Mutating a minibinder against human CXXC motif containing zinc binding protein

The site on human CXXC motif containing zinc binding protein posed a problem of mixed chemistry. Its strands and loops are rich in aspartate and glutamate, with aromatic and small polar side chains among them. A binder has to cover such a surface without stripping water from charges it cannot pair. The starting design was a helical minibinder of 87 residues. All structures and effects on binding here are a prediction model's presumably reasonable guesses, not measurements.

Target sequence: MGKIALQLKATLENITNLRPVGEDFRWYLKMKCGNCGEISDKWQYIRLMDSVALKGGRGSASMVQKCKLCARENSIEILSSTIKPYNAEDNENFKTIVEFECRGLEPVDFQPQAGFAAEGVESGTAFSDINLQEKDWTDYDEKAQESVGIYEVTHQFVKC

Starting binder sequence: GYREAVRRVIEVLRRHLRGDFASEEEFVRELKRALIAAKKAARRAGLHKDPKFVEARDAALEAIARRELGDPAVAREVIRLHEELLQ

Here is the predicted structure of the unmutated complex.
Amino acid sequence: MGKIALQLKATLENITNLRPVGEDFRWYLKMKCGNCGEISDKWQYIRLMDSVALKGGRGSASMVQKCKLCARENSIEILSSTIKPYNAEDNENFKTIVEFECRGLEPVDFQPQAGFAAEGVESGTAFSDINLQEKDWTDYDEKAQESVGIYEVTHQFVKC
Amino acid sequence: GYREAVRRVIEVLRRHLRGDFASEEEFVRELKRALIAAKKAARRAGLHKDPKFVEARDAALEAIARRELGDPAVAREVIRLHEELLQ
């Protein structure tokens, strides 16, 4: 049992406040069983809105899953208070954007997809429904009369 | 490289003018993909802040945002701006 931080790194063009939006935001992860090391062969997602209570007053989880190999019942929880934006000052540096409480399910890979929002750094122009599946995104800021973009999105996990 | 990425942007626009895309959505997706590749190549070459590159890229993205690339004159002007990058 322990915390794992998901850190994001991106190159930003005229963008700030890049963030996941809503309790229905899908965190697509590949999971490892902390008991036997079995890694899921498919992407799974977890959401804040899917929270469930754990038995015996052990708090809550975003997903509970029995390992296919060793049969251990594992869980993972999105720690909502740790969700933070990726801002212009973070540019090209890793920054923690969310932490997970891991009770046997350990994330080992992350695939960003749709559901991000951001703003033009000078203008405050809102951009919604940003999809980072290709690790890049670009648009035009009409108010600032300039292009905006998010490029070379990468991630890492850090035990904390 | 940079020149190849710029030629790709031009090629996507010329395919659009020929009617080679099944939908506007497919065209815009391919054009944005080419523009992203050109931006990345420009950065590697130290050209991403060059005024001519910025002008060409901004014109393309503005035209997408305004949905103006259905007008052949707009598409040809964006092509012209990208051809200037190859001079």
């Amino acid at each position: 049992m322990g915390k794992i931080a998901l850190q994001l790194k991106a190159t930003l063009e005229n963008i700030t406040n890049l963030r996941p939006v809503g309790e229905d935001f899908r965190w697509y992860l590949k999971m490892k069983c902390g008991n036997c090391g079995e890694i899921s062969d498919k992407w799974q997602y977890i959401r804040l809105m899917d929270s469930v209570a754990l038995k015996g007053g052990r708090g809550s989880a975003s997903m509970v899953q029995k390992c296919k190999l060793c049969a251990r019942e594992n869980s993972i929880e999105i720690l909502s208070s740790t969700i933070k934006p990726y801002n212009a000052e973070d540019n090209e540096n890793f920054k923690t954007i969310v932490e997970f409480e891991c009770r046997g399910l350990e994330p080992v890979d992350f695939q960003p997809q749709a559901g991000f929002a951001a703003e033009g750094v000078e203008s405050g122009t809102a951009f919604s429904d940003i999809n980072l599946q290709e690790k890049d995104w670009t648009d035009y800021d009409e108010k600032a009369q300039e292009s905006v973009g998010i490029y070379e999105v990468t991630h890492q996990f850090v035990k904390c | 490289g940079y020149r190849e990425a710029v030629r790709r942007v031009i090629e996507v626009l010329r395919r659009h003018l020929r009617g080679d895309f099944a939908s506007e959505e497919e065209f815009v997706r391919e054009l944005k993909r080419a523009l992203i590749a050109a931006k990345k190549a420009a950065r590697r070459a130290g050209l991403h802040k060059d005024p001519k590159f910025v002008e060409a890229r901004d014109a393309a993205l503005e035209a997408i945002a305004r949905r103006e690339l259905g007008d052949p004159a707009v598409a040809r002007e964006v092509i012209r701006l990208h051809e200037e990058l190859l001079q």

Each trial mutated the working design, meaning the best binder up to that point, and was compared with it. Residues belong to the binder unless marked as the target's.

Trial 1 made A75V in helix 4, where the alanine had no lasting contact with the target. The variant's predicted binding outperformed that of the starting design, and A75V was kept. The valine made no steady contact either. Elsewhere, K40 settled against target E152 and R43 lost a hydrogen bond to target T11. The contacts did not clearly explain the gain.

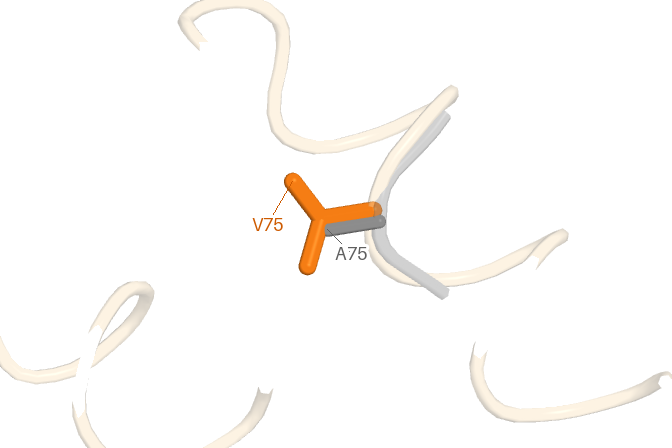
The A75V site, with no target residue near enough to draw; close-ups show the old side chain in gray, the new one in orange and target residues in blue. Here and below, any dashes link polar atoms that lie close in one sampled model; a bond that most other predictions lack is treated as absent in the text.

Trial 2 made D58H/R66K in helix 3. D58 had rested on target Y140 and hydrogen-bonded to the backbone and side chain of target S147, while R66 had grazed target E142. Swapping in the pair was predicted to leave an equally good binder, so the working design stood. H58 kept the backbone bond and lay against target Y140, E146 and S147, and K66 leaned on target E142. Added packing may have offset the lost side-chain bond.

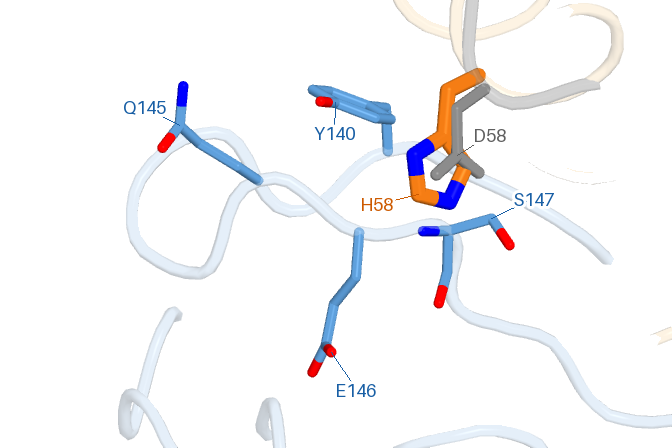
D58H beside target Y140, Q145, E146 and S147.

Trial 3 made R43Y in helix 2, replacing an arginine that formed a salt bridge with target E92. With R43Y in place, the binder matched the working design in the model, and the mutation was not kept. The tyrosine hydrogen-bonded to the same glutamate, while K40 gained a salt bridge to target E152 and stopped packing against target D136. A neutral donor apparently sufficed at position 43.

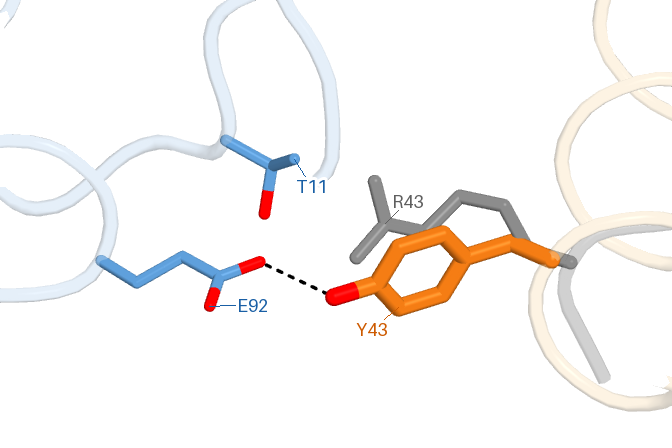
R43Y with target T11 and E92.

Trial 4 made E24D/A65N. E24 in helix 2 had no stable target contact, and A65 in helix 3 only brushed target Y140 and E142. After these mutations, the computed affinity was about the same, and neither was retained. D24 stayed out of the interface, while N65 packed against target Y140 and hydrogen-bonded to target E142. The new bond may only have repaid the cost of taking polar groups out of water.

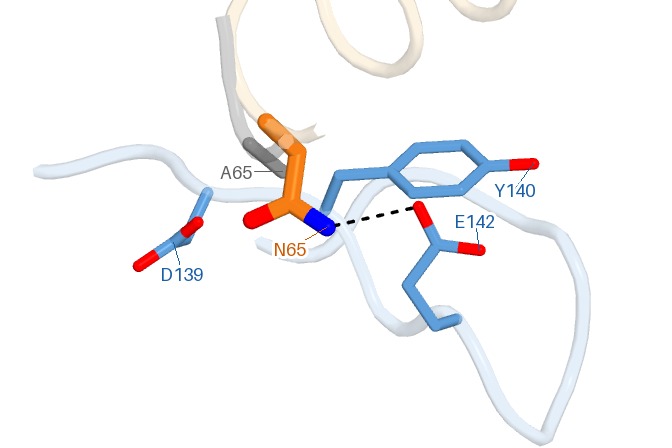
A65N near target D139, Y140 and E142.

Trial 5 made I36V/R66N. I36 in helix 2 had nestled against target D136, W137, T138 and Y151, and R66 had lightly touched target E142. The variant was predicted to bind far worse and was discarded. The model could not place it reliably on the target, so its contacts could not be read. Either reduced nonpolar bulk or lost positive charge could have been responsible, and this trial did not separate them.

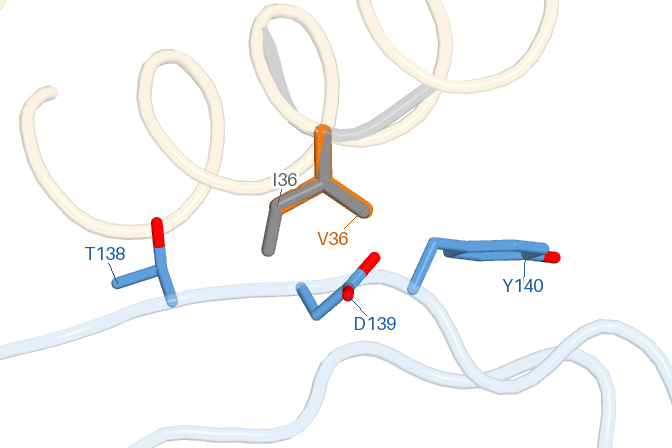
I36V with the old binder laid onto the new pose, alongside target T138, D139 and Y140.

Trial 6 made R66D, again changing the arginine at the edge of target E142. The variant's predicted binding fell far below that of the working design, and R66 stayed. The aspartate put a negative charge near that glutamate. Farther away, K32 lost its hydrogen bond to the backbone of target T138, and R33 lost its salt bridge to target E134. Repulsion probably unsettled the interface well beyond the mutated position.

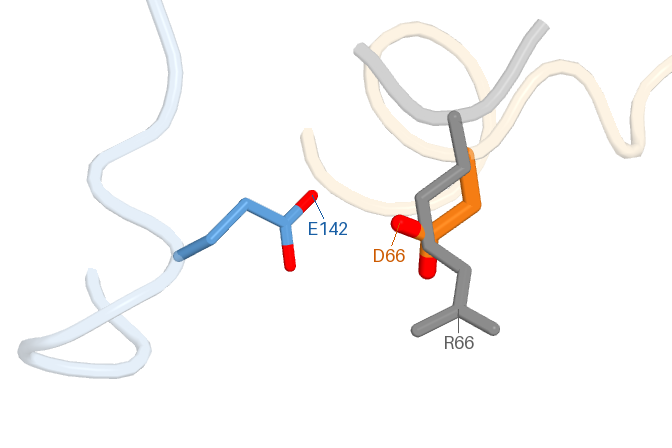
R66D and target E142.

Trial 7 made K32Y in helix 2, where the lysine lay against target T138 and hydrogen-bonded to its backbone. The swap was expected to leave a weaker binder and was dropped. The tyrosine reproduced both interactions, but I36 came away from target W137 and Y151, and R57 lost its salt bridge to target E13. R44 gained one to target E152. Accommodating a rigid ring may have shifted the helix at the expense of neighboring packing.

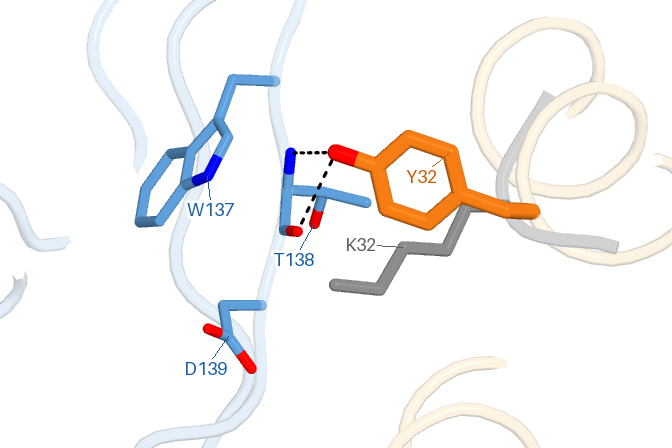
K32Y beside target W137, T138 and D139.

Trial 8 made R33K in helix 2, at the arginine paired with target E134. With R33K in place, modelled binding matched the working design, which was left unchanged. The shorter lysine found no steady partner on the target. This suggested that the salt bridge contributed little, or that a nearby positive charge served as well.

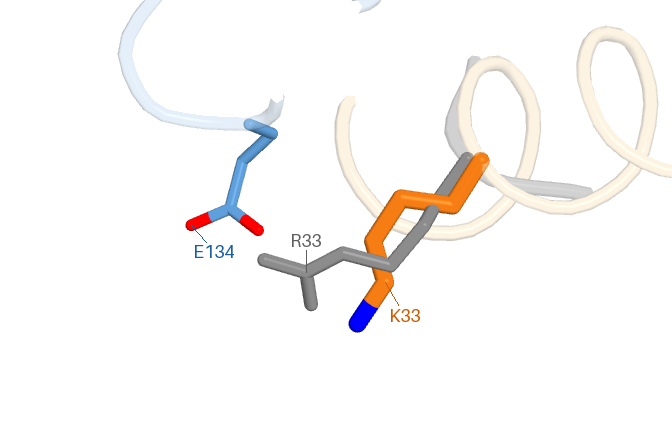
R33K and target E134.

Trial 9 made I36V alone, shortening the side chain that touched target D136, W137, T138 and Y151. After this mutation, the predicted affinity was far lower, and isoleucine was retained. Valine no longer reached target W137, although it kept the other partners. K39 also lost its packing against target Y151, as did K40 against target D136 and E152. A single methylene group seemed to matter to the seating of helix 2, and its removal could have been enough to explain trial 5.

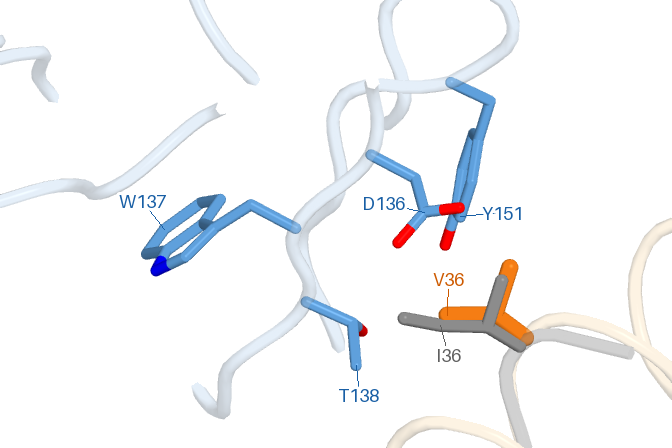
I36V among target D136, W137, T138 and Y151.

Trial 10 made R43Q/E62Y. R43 had paired with target E92, and E62 in helix 3 had rested on target Y140. The variant was computed to bind about as well and was not carried forward. Q43 only skimmed target T11 and E92, while Y62 kept the contact with target Y140. The salt bridge at position 43 again looked dispensable, although opposing effects of the two mutations could not be excluded.

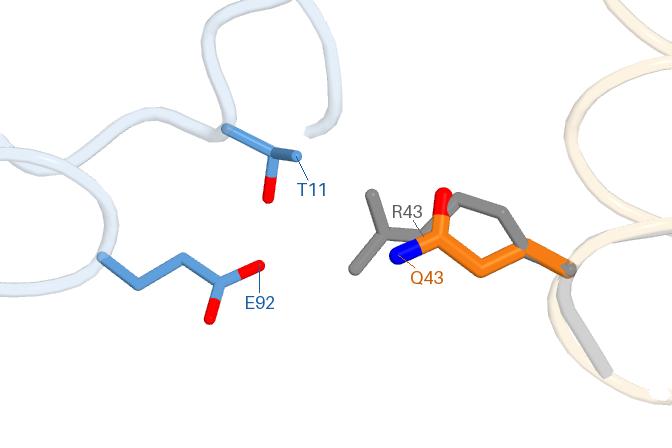
R43Q with target T11 and E92.

Trial 11 made R57L/E62K in helix 3. R57 had formed a salt bridge with target E13 and hydrogen bonds to target T138 and Y151, while E62 lay on target Y140. The variant's predicted binding paralleled that of the working design, so neither mutation was adopted. L57 gave up those polar contacts and just grazed target S147. K62 stayed on target Y140, and L61 gained packing against target T138. Either the arginine's network was worth less than it appeared, or a lysine facing this acidic surface compensated.

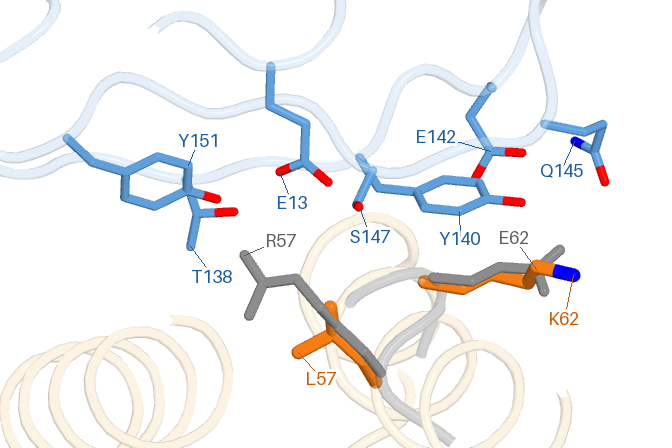
R57L/E62K with target E13, T138, Y140, E142, Q145, S147 and Y151.

Trial 12 made K39Y in helix 2, where the lysine formed a salt bridge with target E13 and leaned on target Y151. Swapping in tyrosine was predicted to give a stronger binder, and K39Y joined A75V in the working design. Y39 packed against both of those target residues, while K40 gained contact with target Y151 and R57 with target S147. The ring's broad surface probably offered more than the exposed ion pair had.

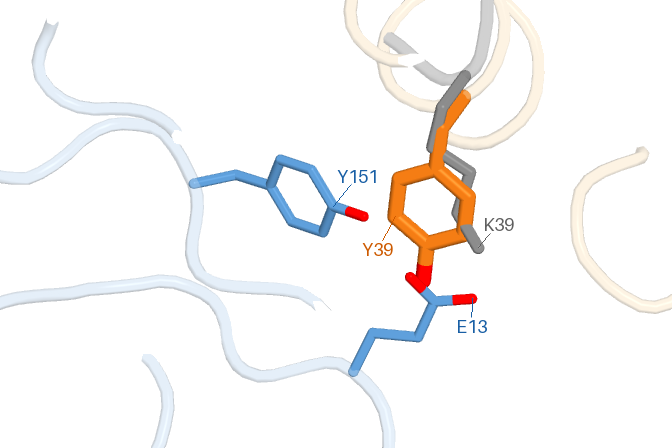
K39Y beside target E13 and Y151.

Trial 13 made K32H, at the lysine that touched target T138 and bonded to its backbone. With K32H in place, the binder fell far short of the working design in the prediction, and the mutation was rejected. No dependable bound arrangement emerged, so contacts could not explain the loss. As with tyrosine, a ring may have fitted poorly where a flexible chain had been.

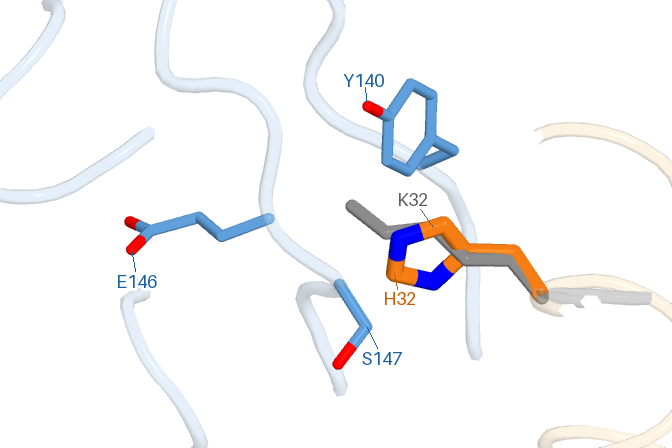
K32H with the old binder laid onto the new pose, alongside target Y140, E146 and S147.

Trial 14 made R57Q/E62K. R57 had paired with target E13, hydrogen-bonded to target T138 and Y151, and touched target S147. E62 had rested on target Y140, close to the like charge of target E142. After these mutations, the computed affinity was higher, and both entered the working design. Q57 hydrogen-bonded to target E13 and still touched target S147, K62 remained on target Y140, and R66 gained packing against target E142. Plausibly the lysine relieved repulsion while glutamine preserved a polar link that leucine could not make. Neither mutation was tested alone, however, and trial 11 had also lacked Y39.

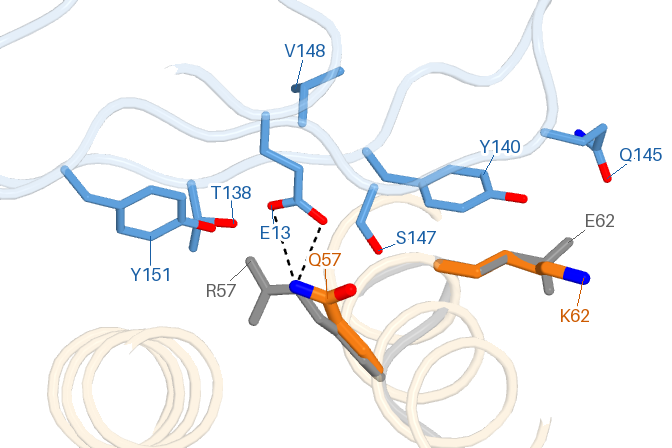
R57Q/E62K with target E13, T138, Y140, Q145, S147, V148 and Y151.

Trial 15 made Y39I, replacing the ring that lay against target E13 and Y151. The variant was predicted to bind about as well, and Y39 stayed. Isoleucine held on to target Y151 but not target E13, and K40 gained packing against target D136. Position 39 therefore seemed to reward uncharged bulk against the target tyrosine, whether aromatic or not.

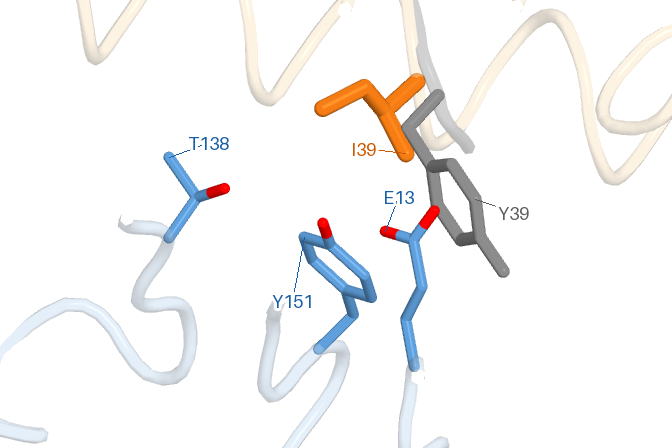
Y39I near target E13, T138 and Y151.

Trial 16 made I36L, exchanging the residue on target D136, W137, T138 and Y151 for its isomer. The variant's modelled binding underperformed the working design by a wide margin, and it was set aside. Leucine reached the same partners, but K32 lost its packing against target T138, R33 lost its salt bridge to target E134, and Y39 traded packing for a hydrogen bond at target E13. Together with the valine result, this pointed to a need for both the size and the branching of isoleucine.

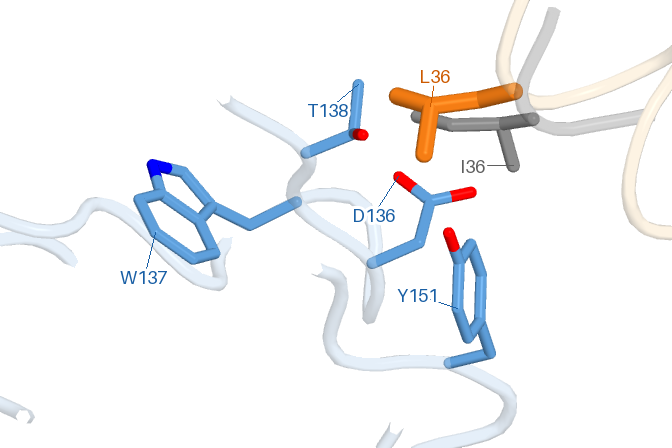
I36L among target D136, W137, T138 and Y151.

Trial 17 made K32Q/K40N in helix 2. K32 had touched target T138 and bonded to its backbone, while K40 had formed a salt bridge with target D136 and lain against target Y151 and E152. The swap was expected to leave an equally good binder and was not kept. Both new residues preserved the packing but lost the polar links. R44 gained a salt bridge to target E152 and K62 a hydrogen bond to target Q145, which may have compensated. At least in this pairing, position 32 accepted a flexible neutral chain.

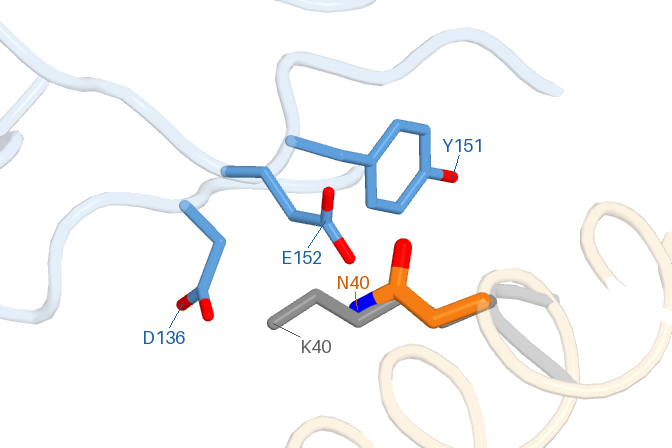
K40N beside target D136, Y151 and E152.

Trial 18 made R66K alone, at an arginine that now both packed and formed a salt bridge with target E142. With R66K in place, predicted binding matched the working design, so R66 remained. Lysine kept the salt bridge, while K62 gained a hydrogen bond to target Q145 and A65 met target Y140. Set beside R66D, this suggested that charge mattered more here than shape.

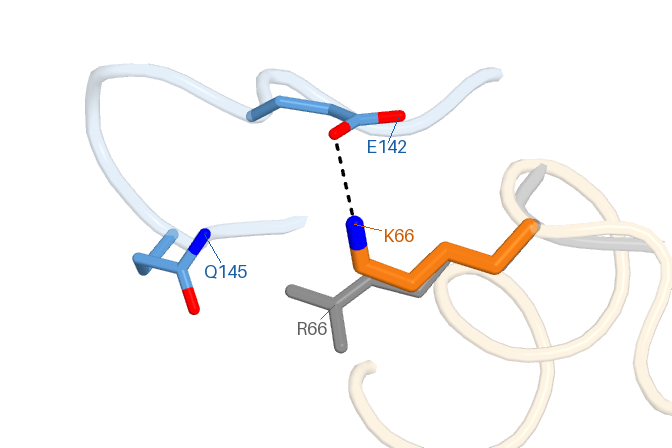
R66K with target E142 and Q145.

Trial 19 made L61W in helix 3, where the leucine sat against target T138, Y140 and S147. After L61W, the predicted affinity was far lower, and the mutation was dropped. Tryptophan touched the same residues and helix 3 picked up contacts, but on helix 2, K32 let go of target T138 and R33 of target E134. The large ring probably wedged that part of the binder away from the target.

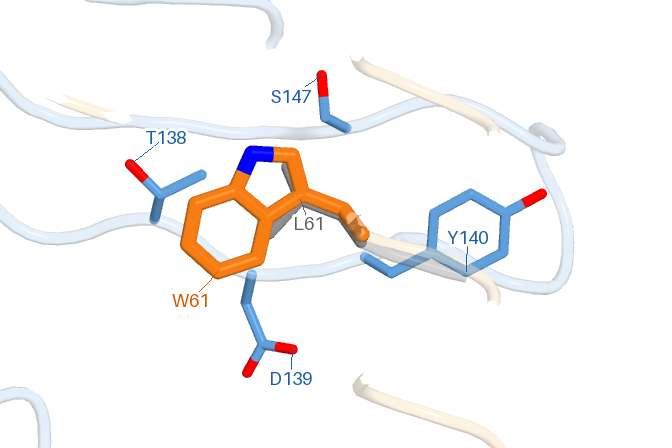
L61W among target T138, D139, Y140 and S147.

The best design overall carried A75V/K39Y/R57Q/E62K. It was predicted to bind far better than the starting design, through a confidently modelled interface on helices 2 and 3.

Final binder sequence: GYREAVRRVIEVLRRHLRGDFASEEEFVRELKRALIAAYKAARRAGLHKDPKFVEAQDAALKAIARRELGDPAVVREVIRLHEELLQ

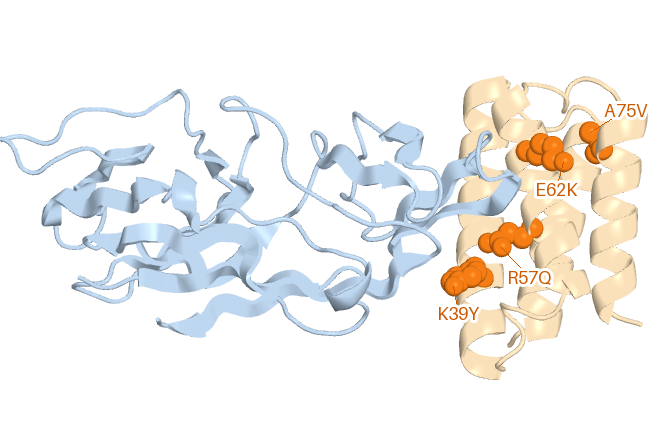
The whole final complex, with the target in pale blue, the binder in pale orange and the side chains that differ from the start as orange spheres.

For this target, the predictions favored a closely fitted nonpolar center: isoleucine at binder position 36 against target D136, W137, T138 and Y151, and leucine at 61 against target T138, Y140 and S147. Beside it, they favored tyrosine or isoleucine at 39 on target Y151, and a flexible chain such as lysine at 32 on target T138. Valine at 75 helped from outside the interface, for unclear reasons.

Around that center, the predictions favored polar and positive side chains, with arginine or lysine at 66 facing target E142, and glutamine at 57 together with lysine at 62. Both residues tried at 58 hydrogen-bonded to the backbone of target S147, while the salt bridges from positions 33, 40 and 43 appeared replaceable. The changes to avoid were a shorter or differently branched residue at 36, a ring at 32, the bulk of tryptophan at 61 and a negative charge at 66.